The target was a YCII-related domain-containing protein from Gryllotalpicola. Its site was a largely helical, alanine-rich surface that also carried charged residues.

Target sequence: MAEFLILIYGDDEKWGQRTEEERGRVDAAHRAFHAGGSIASGELDAPAKTKTIRGTHVTDGPFAEFKEVLGGFYVIEAVDLDEAVARASALYETNEPHAYLEVRPLVQH

Starting 94-residue minibinder: NEDDDDDDADAGTEAGKRRRIARYLRLNKQFWAAVAEAEKLEPDDEEGRAAFFARLLEIMSRAEPELQNAFRIVLEDLFPGRLDDVAELMESLQ

Modelled complex:
């Protein structure tokens, strides 16, 4: 088994415009994903609450301003990258045109 | 075999993996579209409910067991008053 990071990016404004029904579906999908097993997960708060540290400087907000922002993550175990991608493909956000996922192996020590 | 270029020779390896992922994405999209339509049903629309579960059976019959289980958990979460229907659906998939 190897470990994989799943990163969920999307348009923060469009995520804020979800209806209550859509939020219910998203929450149910994430609960179902978690029930299938995850090592760690998190939903990130608003990008405006970010502090960026570079060298000796700390600044407010994210380092770069992109239309899509990181909104959440999972760390999972899978036998290989293809299995990790298959699991990620069941996430609700794959149905949102403004969103995308990255699946990246963690380095094994 | 005689089809010797990489496009054909490894269809079961890389092409097969791509087809599997595409199937997950397609079935996931179909599932959530069906759920969204079912959320519009009036509480007493039993014909609409039956059509919804018939559609789910068609979608889920094409899903691998792991995806079926994820869908089951979603359905139990979103439709707690319909657990017998979900159980019947899962039994039909066996």
């Amino acid at each position: 088994m190897a470990e994989f990071l799943i990163l969920i990016y999307g348009d923060d404004e469009k995520w804020g415009q979800r209806t209550e029904e859509e939020r219910g579906r998203v929450d149910a999908a994430h609960r179902a994903f978690h029930a299938g097993g995850s090592i760690a997960s998190g939903e990130l708060d608003a990008p405006a609450k970010t502090k960026t540290i570079r060298g000796t400087h700390v600044t407010d907000g994210p380092f770069a301003e992109f239309k899509e922002v990181l909104g959440g993550f999972y760390v999972i175990e899978a036998v290989d990258l293809d299995e990790a991608v298959a699991r990620a493909s069941a996430l609700y956000e794959t149905n949102e045109p403004h969103a995308y996922l990255e699946v990246r192996p963690l380095v094994q020590h | 075999n005689e089809d010797d270029d990489d496009d054909d020779a490894d269809a079961g390896t890389e092409a097969g993996k791509r087809r599997r992922i595409a199937r997950y994405l397609r079935l996931n999209k179909q599932f959530w579209a069906a759920v969204a339509e079912a959320e519009k049903l009036e509480p007493d629309d039993e014909e609409g409910r039956a059509a919804f579960f018939a559609r789910l059976l068609e979608i889920m019959s094409r899903a691998e067991p792991e995806l079926q289980n994820a869908f089951r958990i979603v359905l139990e979460d979103l439709f707690p008053g319909r657990l017998d229907d979900v159980a019947e659906l899962m039994e039909s998939l066996q």

All structures and outcomes described here were predicted by computation, and none was measured. Binder helix 1 contacted the target between Asp82 and Thr94 and reached across to target Arg25, while binder helix 3 lay against target Ala28, Arg31 and Ala32. Each mutant carried one replacement and was compared with the parent, the best design up to that point. Only replacements that improved on the parent were carried forward.

Ile21 to Leu probably impaired binding, according to the prediction. In helix 1, isoleucine had rested against target Val85 and Ala86, whereas leucine kept only Val85. As the side chains are equal in size, the position of the branch appeared to matter.

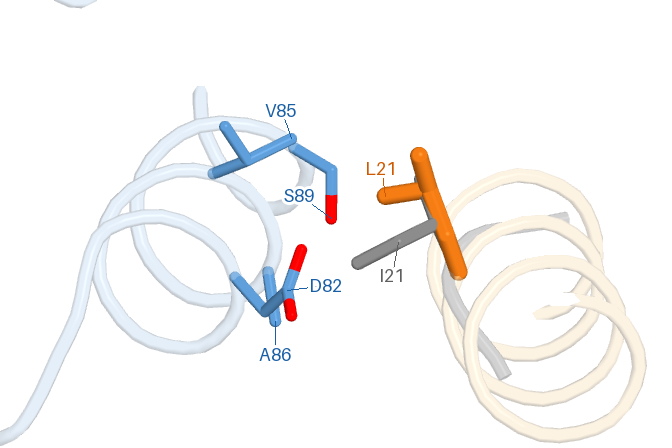
Binder Ile21 to Leu near target Val85 and Ala86, with the old side chain gray, the new one orange and target residues blue. The close-ups each come from a single predicted structure, whose polar contacts are dashed; the text goes by what most predictions agree on, which may be fewer bonds.

When Val74 to Phe was introduced into helix 3, predicted binding was greatly weakened. Valine had sat against target Ala28, but the ring only grazed Ala28, Ala29 and Ala32. Although binder Ile73 gained contact with target Ala35, phenylalanine seemed too bulky to settle on these alanines.

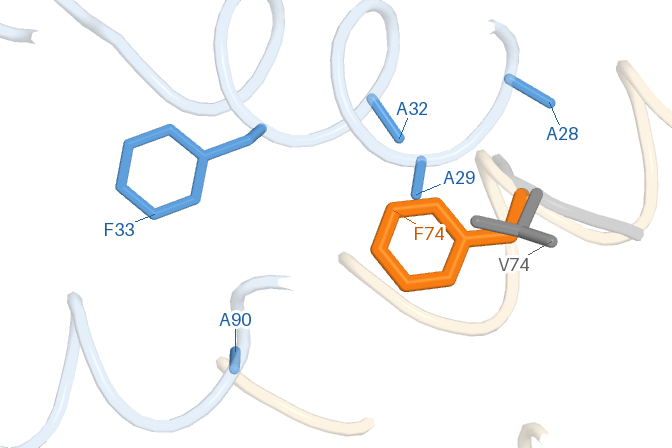
Binder Val74 to Phe, with target Ala28, Ala29 and Ala32.

Predicted affinity for Asn28 to Thr was essentially unaltered. This helix 1 position kept its hydrogen bond to the target Ser89 backbone and its packing against Ala90, but lost bonds to Thr94 and the Leu91 backbone. Binder Glu39 also stopped packing against target Arg25. A small polar residue apparently sufficed.

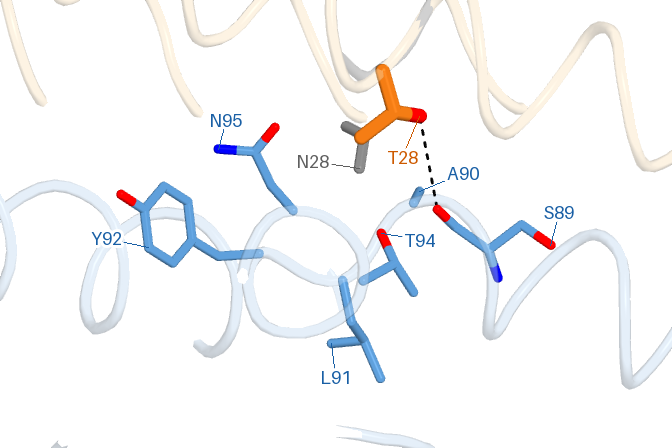
Binder Asn28 to Thr, with target Ser89, Ala90, Leu91 and Thr94.

Modelling Glu39 to Phe suggested poorer binding. The helix 1 glutamate had lain against target Arg25 and formed a salt bridge with it, whereas phenylalanine met target Glu21. Arg25 also lost contact with binder Val35 and gained binder Leu78. The missing charge pair was the likeliest cost.

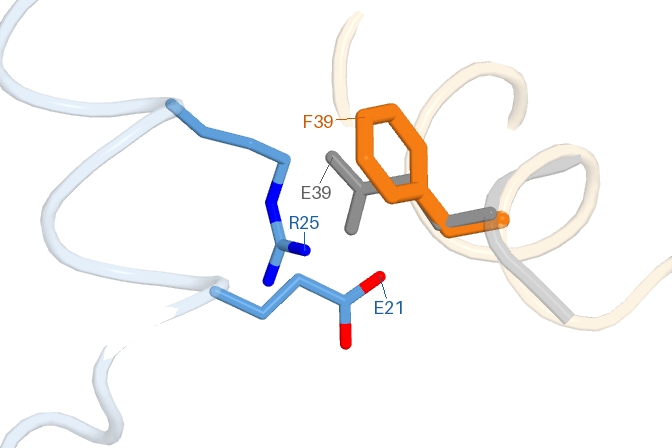
Binder Glu39 to Phe, with target Glu21 and Arg25.

Ala70 to Asn was predicted to make a tighter binder, and this mutant became the parent. In helix 3, alanine had only brushed target Ala32, and asparagine extended that light contact to Phe33 and Ala90. Binder Glu66 also came near the like-charged target Glu83. These changes did not clearly explain the gain.

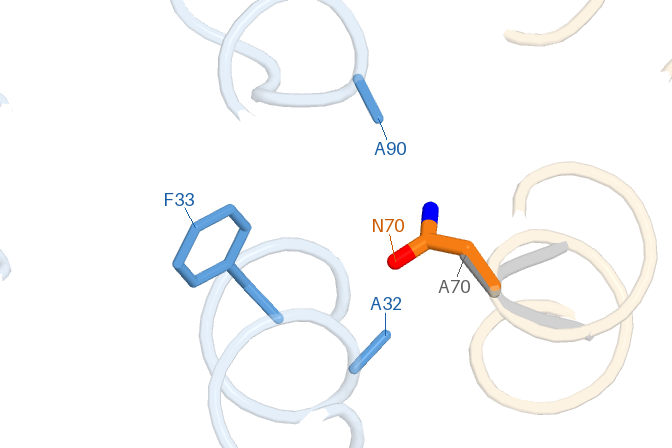
Binder Ala70 to Asn, with target Ala32, Phe33 and Ala90.

Leu25 to Met probably impaired binding in the model. Both side chains reached from helix 1 to target Ser89 and Thr94, and binder Glu66 no longer approached target Glu83, so the contacts offered no explanation. Methionine's greater flexibility may have carried a cost.

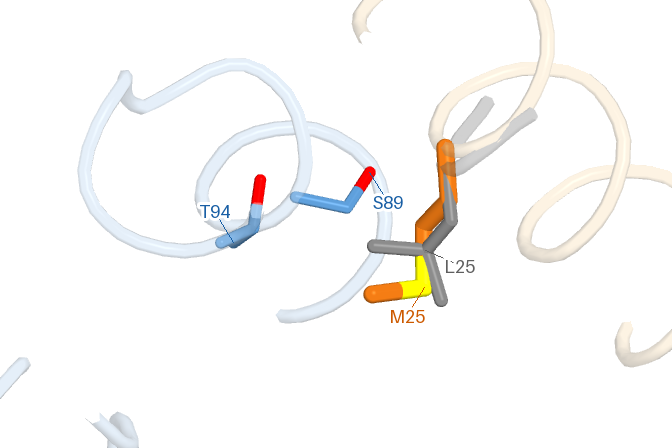
Binder Leu25 to Met, with target Ser89 and Thr94.

With Arg20 to Gln in the parent, computed binding was weakened. The helix 1 arginine had formed a salt bridge with target Glu83, while the shorter, neutral glutamine found no lasting partner. Separation of binder Glu66 from Glu83 apparently did not compensate.

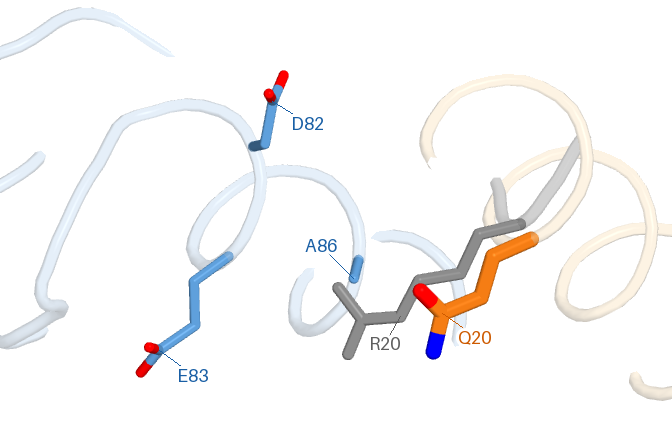
Binder Arg20 to Gln, with target Asp82, Glu83 and Ala86.

Expected affinity for Lys17 to Thr was compromised. Threonine preserved the helix 1 packing against target Asp82 but could not form lysine's salt bridge, which suggested that the charge mattered. The decline came despite a new hydrogen bond from binder Asn28 to the target Ala90 backbone.

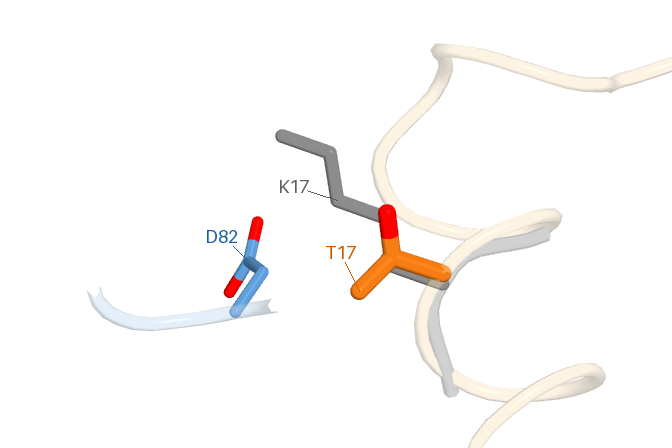
Binder Lys17 to Thr, with target Asp82.

Calculations on Leu78 to Ala pointed to poorer binding. Leucine had reached from helix 3 to target Ala28, and alanine seemed too short to do so. Binder Asn28 gained a bond to the target Ala90 backbone and binder Ile73 met target Ala35, without offsetting the loss.

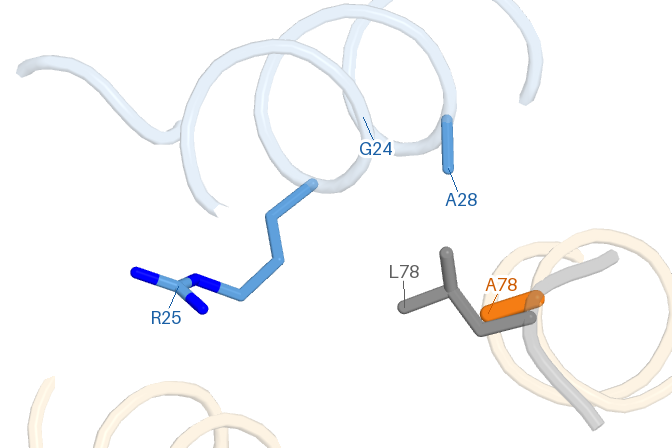
Binder Leu78 to Ala, with target Gly24, Arg25 and Ala28.

Trp32 to Asn was predicted to leave the binder neither tighter nor looser. The helix 1 tryptophan had covered target Arg25, Ala29 and Tyr92. Asparagine kept only Tyr92 but added target Asn95, and binder Asn28 bonded to the target Ala90 backbone. These gains may have balanced removal of the ring.

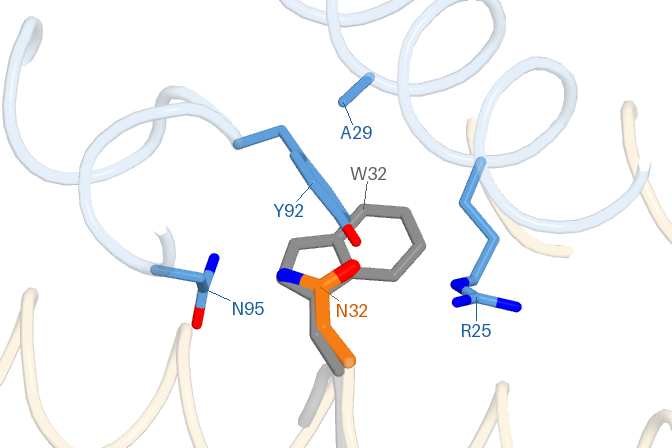
Binder Trp32 to Asn, with target Arg25, Ala29, Tyr92 and Asn95.

Arg20 to Tyr probably impaired binding severely, as modelled. Tyrosine exchanged the salt bridge to target Glu83 for packing against target Ala86. As with glutamine, the lost charge was a plausible cause, and accommodating a rigid ring may have added to the penalty.

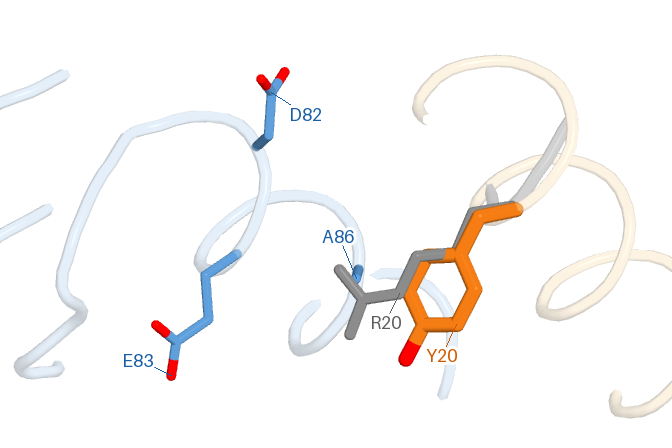
Binder Arg20 to Tyr, with target Glu83 and Ala86.

When Leu78 to Asn was introduced, predicted binding fell sharply. Packing against target Ala28 dwindled to a glancing contact, although binder Asn28 again bonded to the target Ala90 backbone. Together with the alanine mutant, this implied a need for nonpolar bulk, with an amide perhaps paying extra to shed water beside a methyl group.

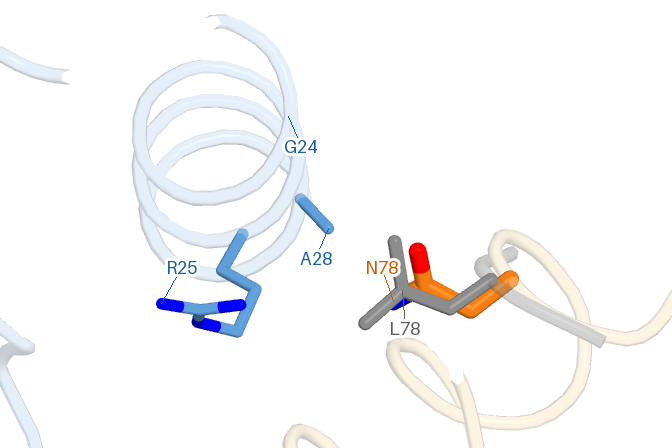
Binder Leu78 to Asn, with target Gly24, Arg25 and Ala28.

Computed affinity for Leu67 to Phe was reduced. The helix 3 leucine had only skimmed target Ala90, and phenylalanine made no persistent contact with the target. So small a change in contacts left the result largely unexplained.

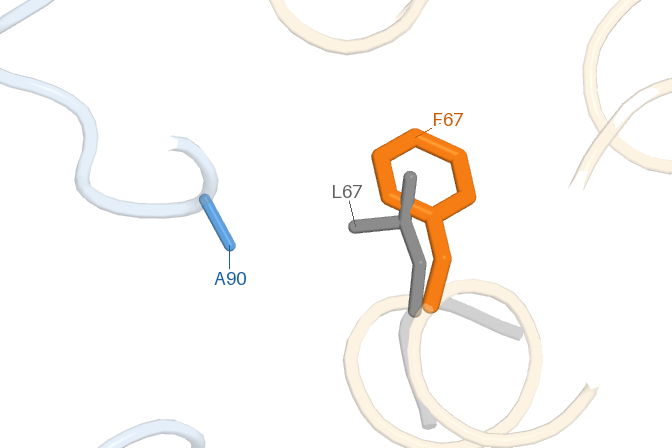
Binder Leu67 to Phe, with target Ala90.

Modelling Lys17 to Arg suggested essentially unchanged binding. Arginine retained both the packing and the salt bridge with target Asp82, and binder Asn28 gained the bond to the target Ala90 backbone. Set beside the threonine mutant, this indicated that either positive side chain could serve.

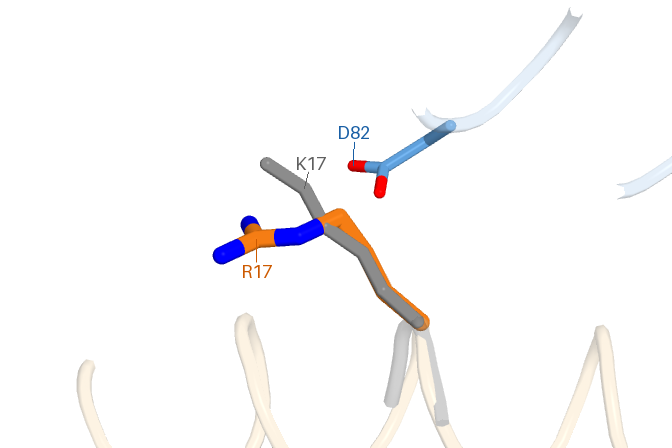
Binder Lys17 to Arg, with target Asp82.

Ile21 to Phe gave a mutant expected to bind about as tightly as the parent. The ring kept target Val85 and Ala86 and added Asp82. Binder Asn28 bonded to the target Ala90 backbone, while binder Val74 lost target Ala28. Keeping Ala86 may have distinguished phenylalanine from leucine here.

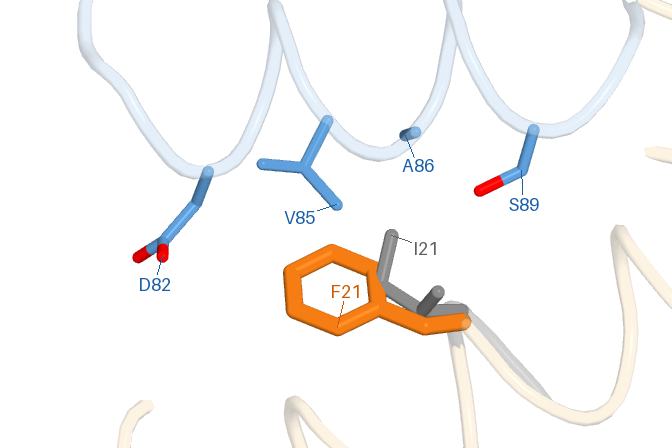
Binder Ile21 to Phe, with target Asp82, Val85 and Ala86.

Ile73 to Lys probably made no difference to modelled binding. Lysine preserved the helix 3 contact with target Ala32 and added Ala35, presumably through its hydrocarbon stem. Binder Val74 again lost target Ala28 as binder Asn28 gained the target Ala90 backbone bond.

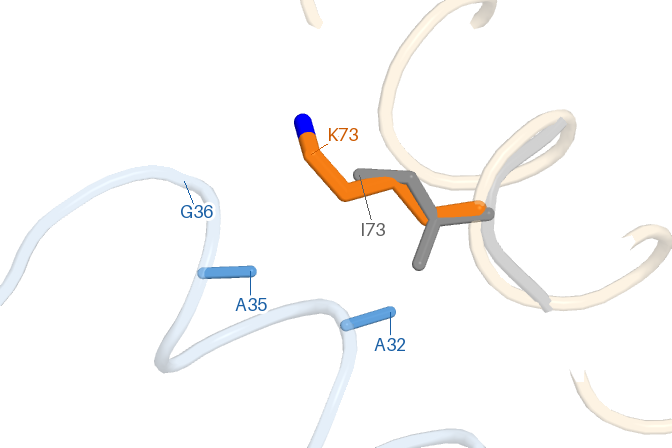
Binder Ile73 to Lys, with target Ala32 and Ala35.

Introducing Asn28 to Glu greatly weakened predicted binding. Glutamate kept the packing against target Ala90 and the hydrogen bond to Thr94, and it both touched and bonded to Asn95, but it lost the Leu91 backbone bond. Threonine had tolerated that loss, so the likelier problem was a longer, charged side chain unable to donate to any nearby backbone carbonyl.

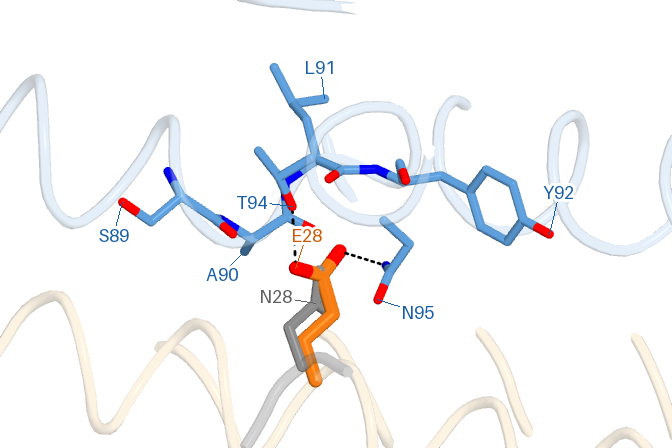
Binder Asn28 to Glu, with target Ala90, Leu91, Thr94 and Asn95.

Predicted affinity for Tyr24 to Leu was improved, and this mutant became the parent. The helix 1 tyrosine had lain against target Ala86 and Ser89, and leucine kept only Ala86. However, binder Leu67 now settled against target Ala90, and binder Glu66 was no longer close to target Glu83. The smaller side chain may have let helix 3 seat better.

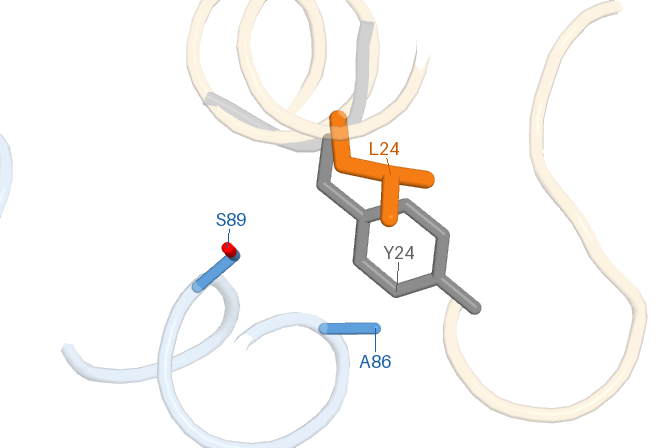
Binder Tyr24 to Leu, with target Ala86 and Ser89.

Asn28 to Tyr was predicted to make a looser binder. The ring lay against target Ser89 and Ala90 but gave up the hydrogen bonds to Thr94 and the Ser89 and Leu91 backbones. Binder Lys29, Glu66 and Leu67 lost their links to target Asn95, Arg87 and Ala90, respectively. New packing of binder Trp32 against target Asn95, and of binder Glu39 against target Glu21, apparently could not make up for this.

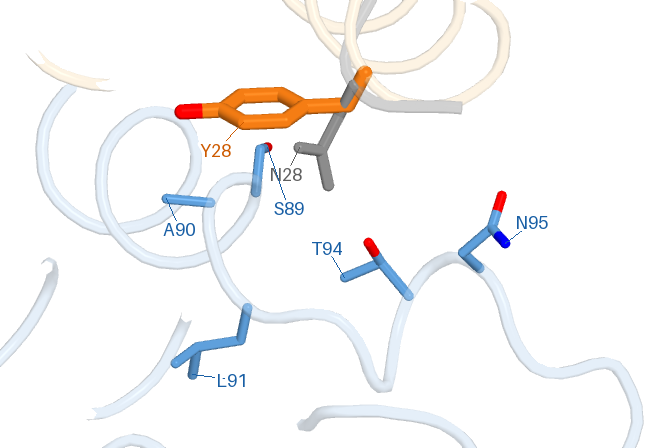
Binder Asn28 to Tyr, with target Ser89, Ala90, Leu91 and Thr94.

The best design combined Ala70 to Asn with Tyr24 to Leu. It was predicted to bind far better than the starting design, and its interface was modelled with confidence.

Final sequence: NEDDDDDDADAGTEAGKRRRIARLLRLNKQFWAAVAEAEKLEPDDEEGRAAFFARLLEIMSRAEPELQNNFRIVLEDLFPGRLDDVAELMESLQ

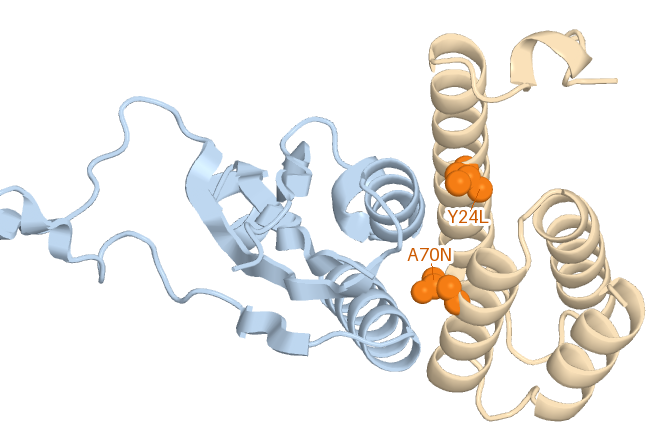
The final complex, with the target pale blue, the binder pale orange and side chains that differ from the start as orange spheres.

Overall, the predictions favored a binder that laid moderately sized nonpolar side chains on the target's alanines and complemented the surrounding charges. On helix 1, this meant Lys or Arg at position 17 for target Asp82, Arg20 for target Glu83 and Glu39 for target Arg25. Binder Leu24, Leu25 and either Ile or Phe at position 21 supplied packing. Position 28 was best served by a small, neutral hydrogen-bond donor, Asn or Thr, facing the target backbone around Ser89 to Leu91.

On helix 3, the predictions favored Val74 and Leu78 against target Ala28, Leu67 against target Ala90, and Asn at position 70. Binder positions 32 and 73 were more permissive, accepting Asn and Lys, respectively. The changes to avoid were neutralizing the salt bridges at positions 17, 20 and 39, placing aromatic rings at 20, 28, 67 or 74, putting an acid at 28, and making position 78 small or polar. Even conservative exchanges, to Leu at 21 or Met at 25, lowered predicted binding.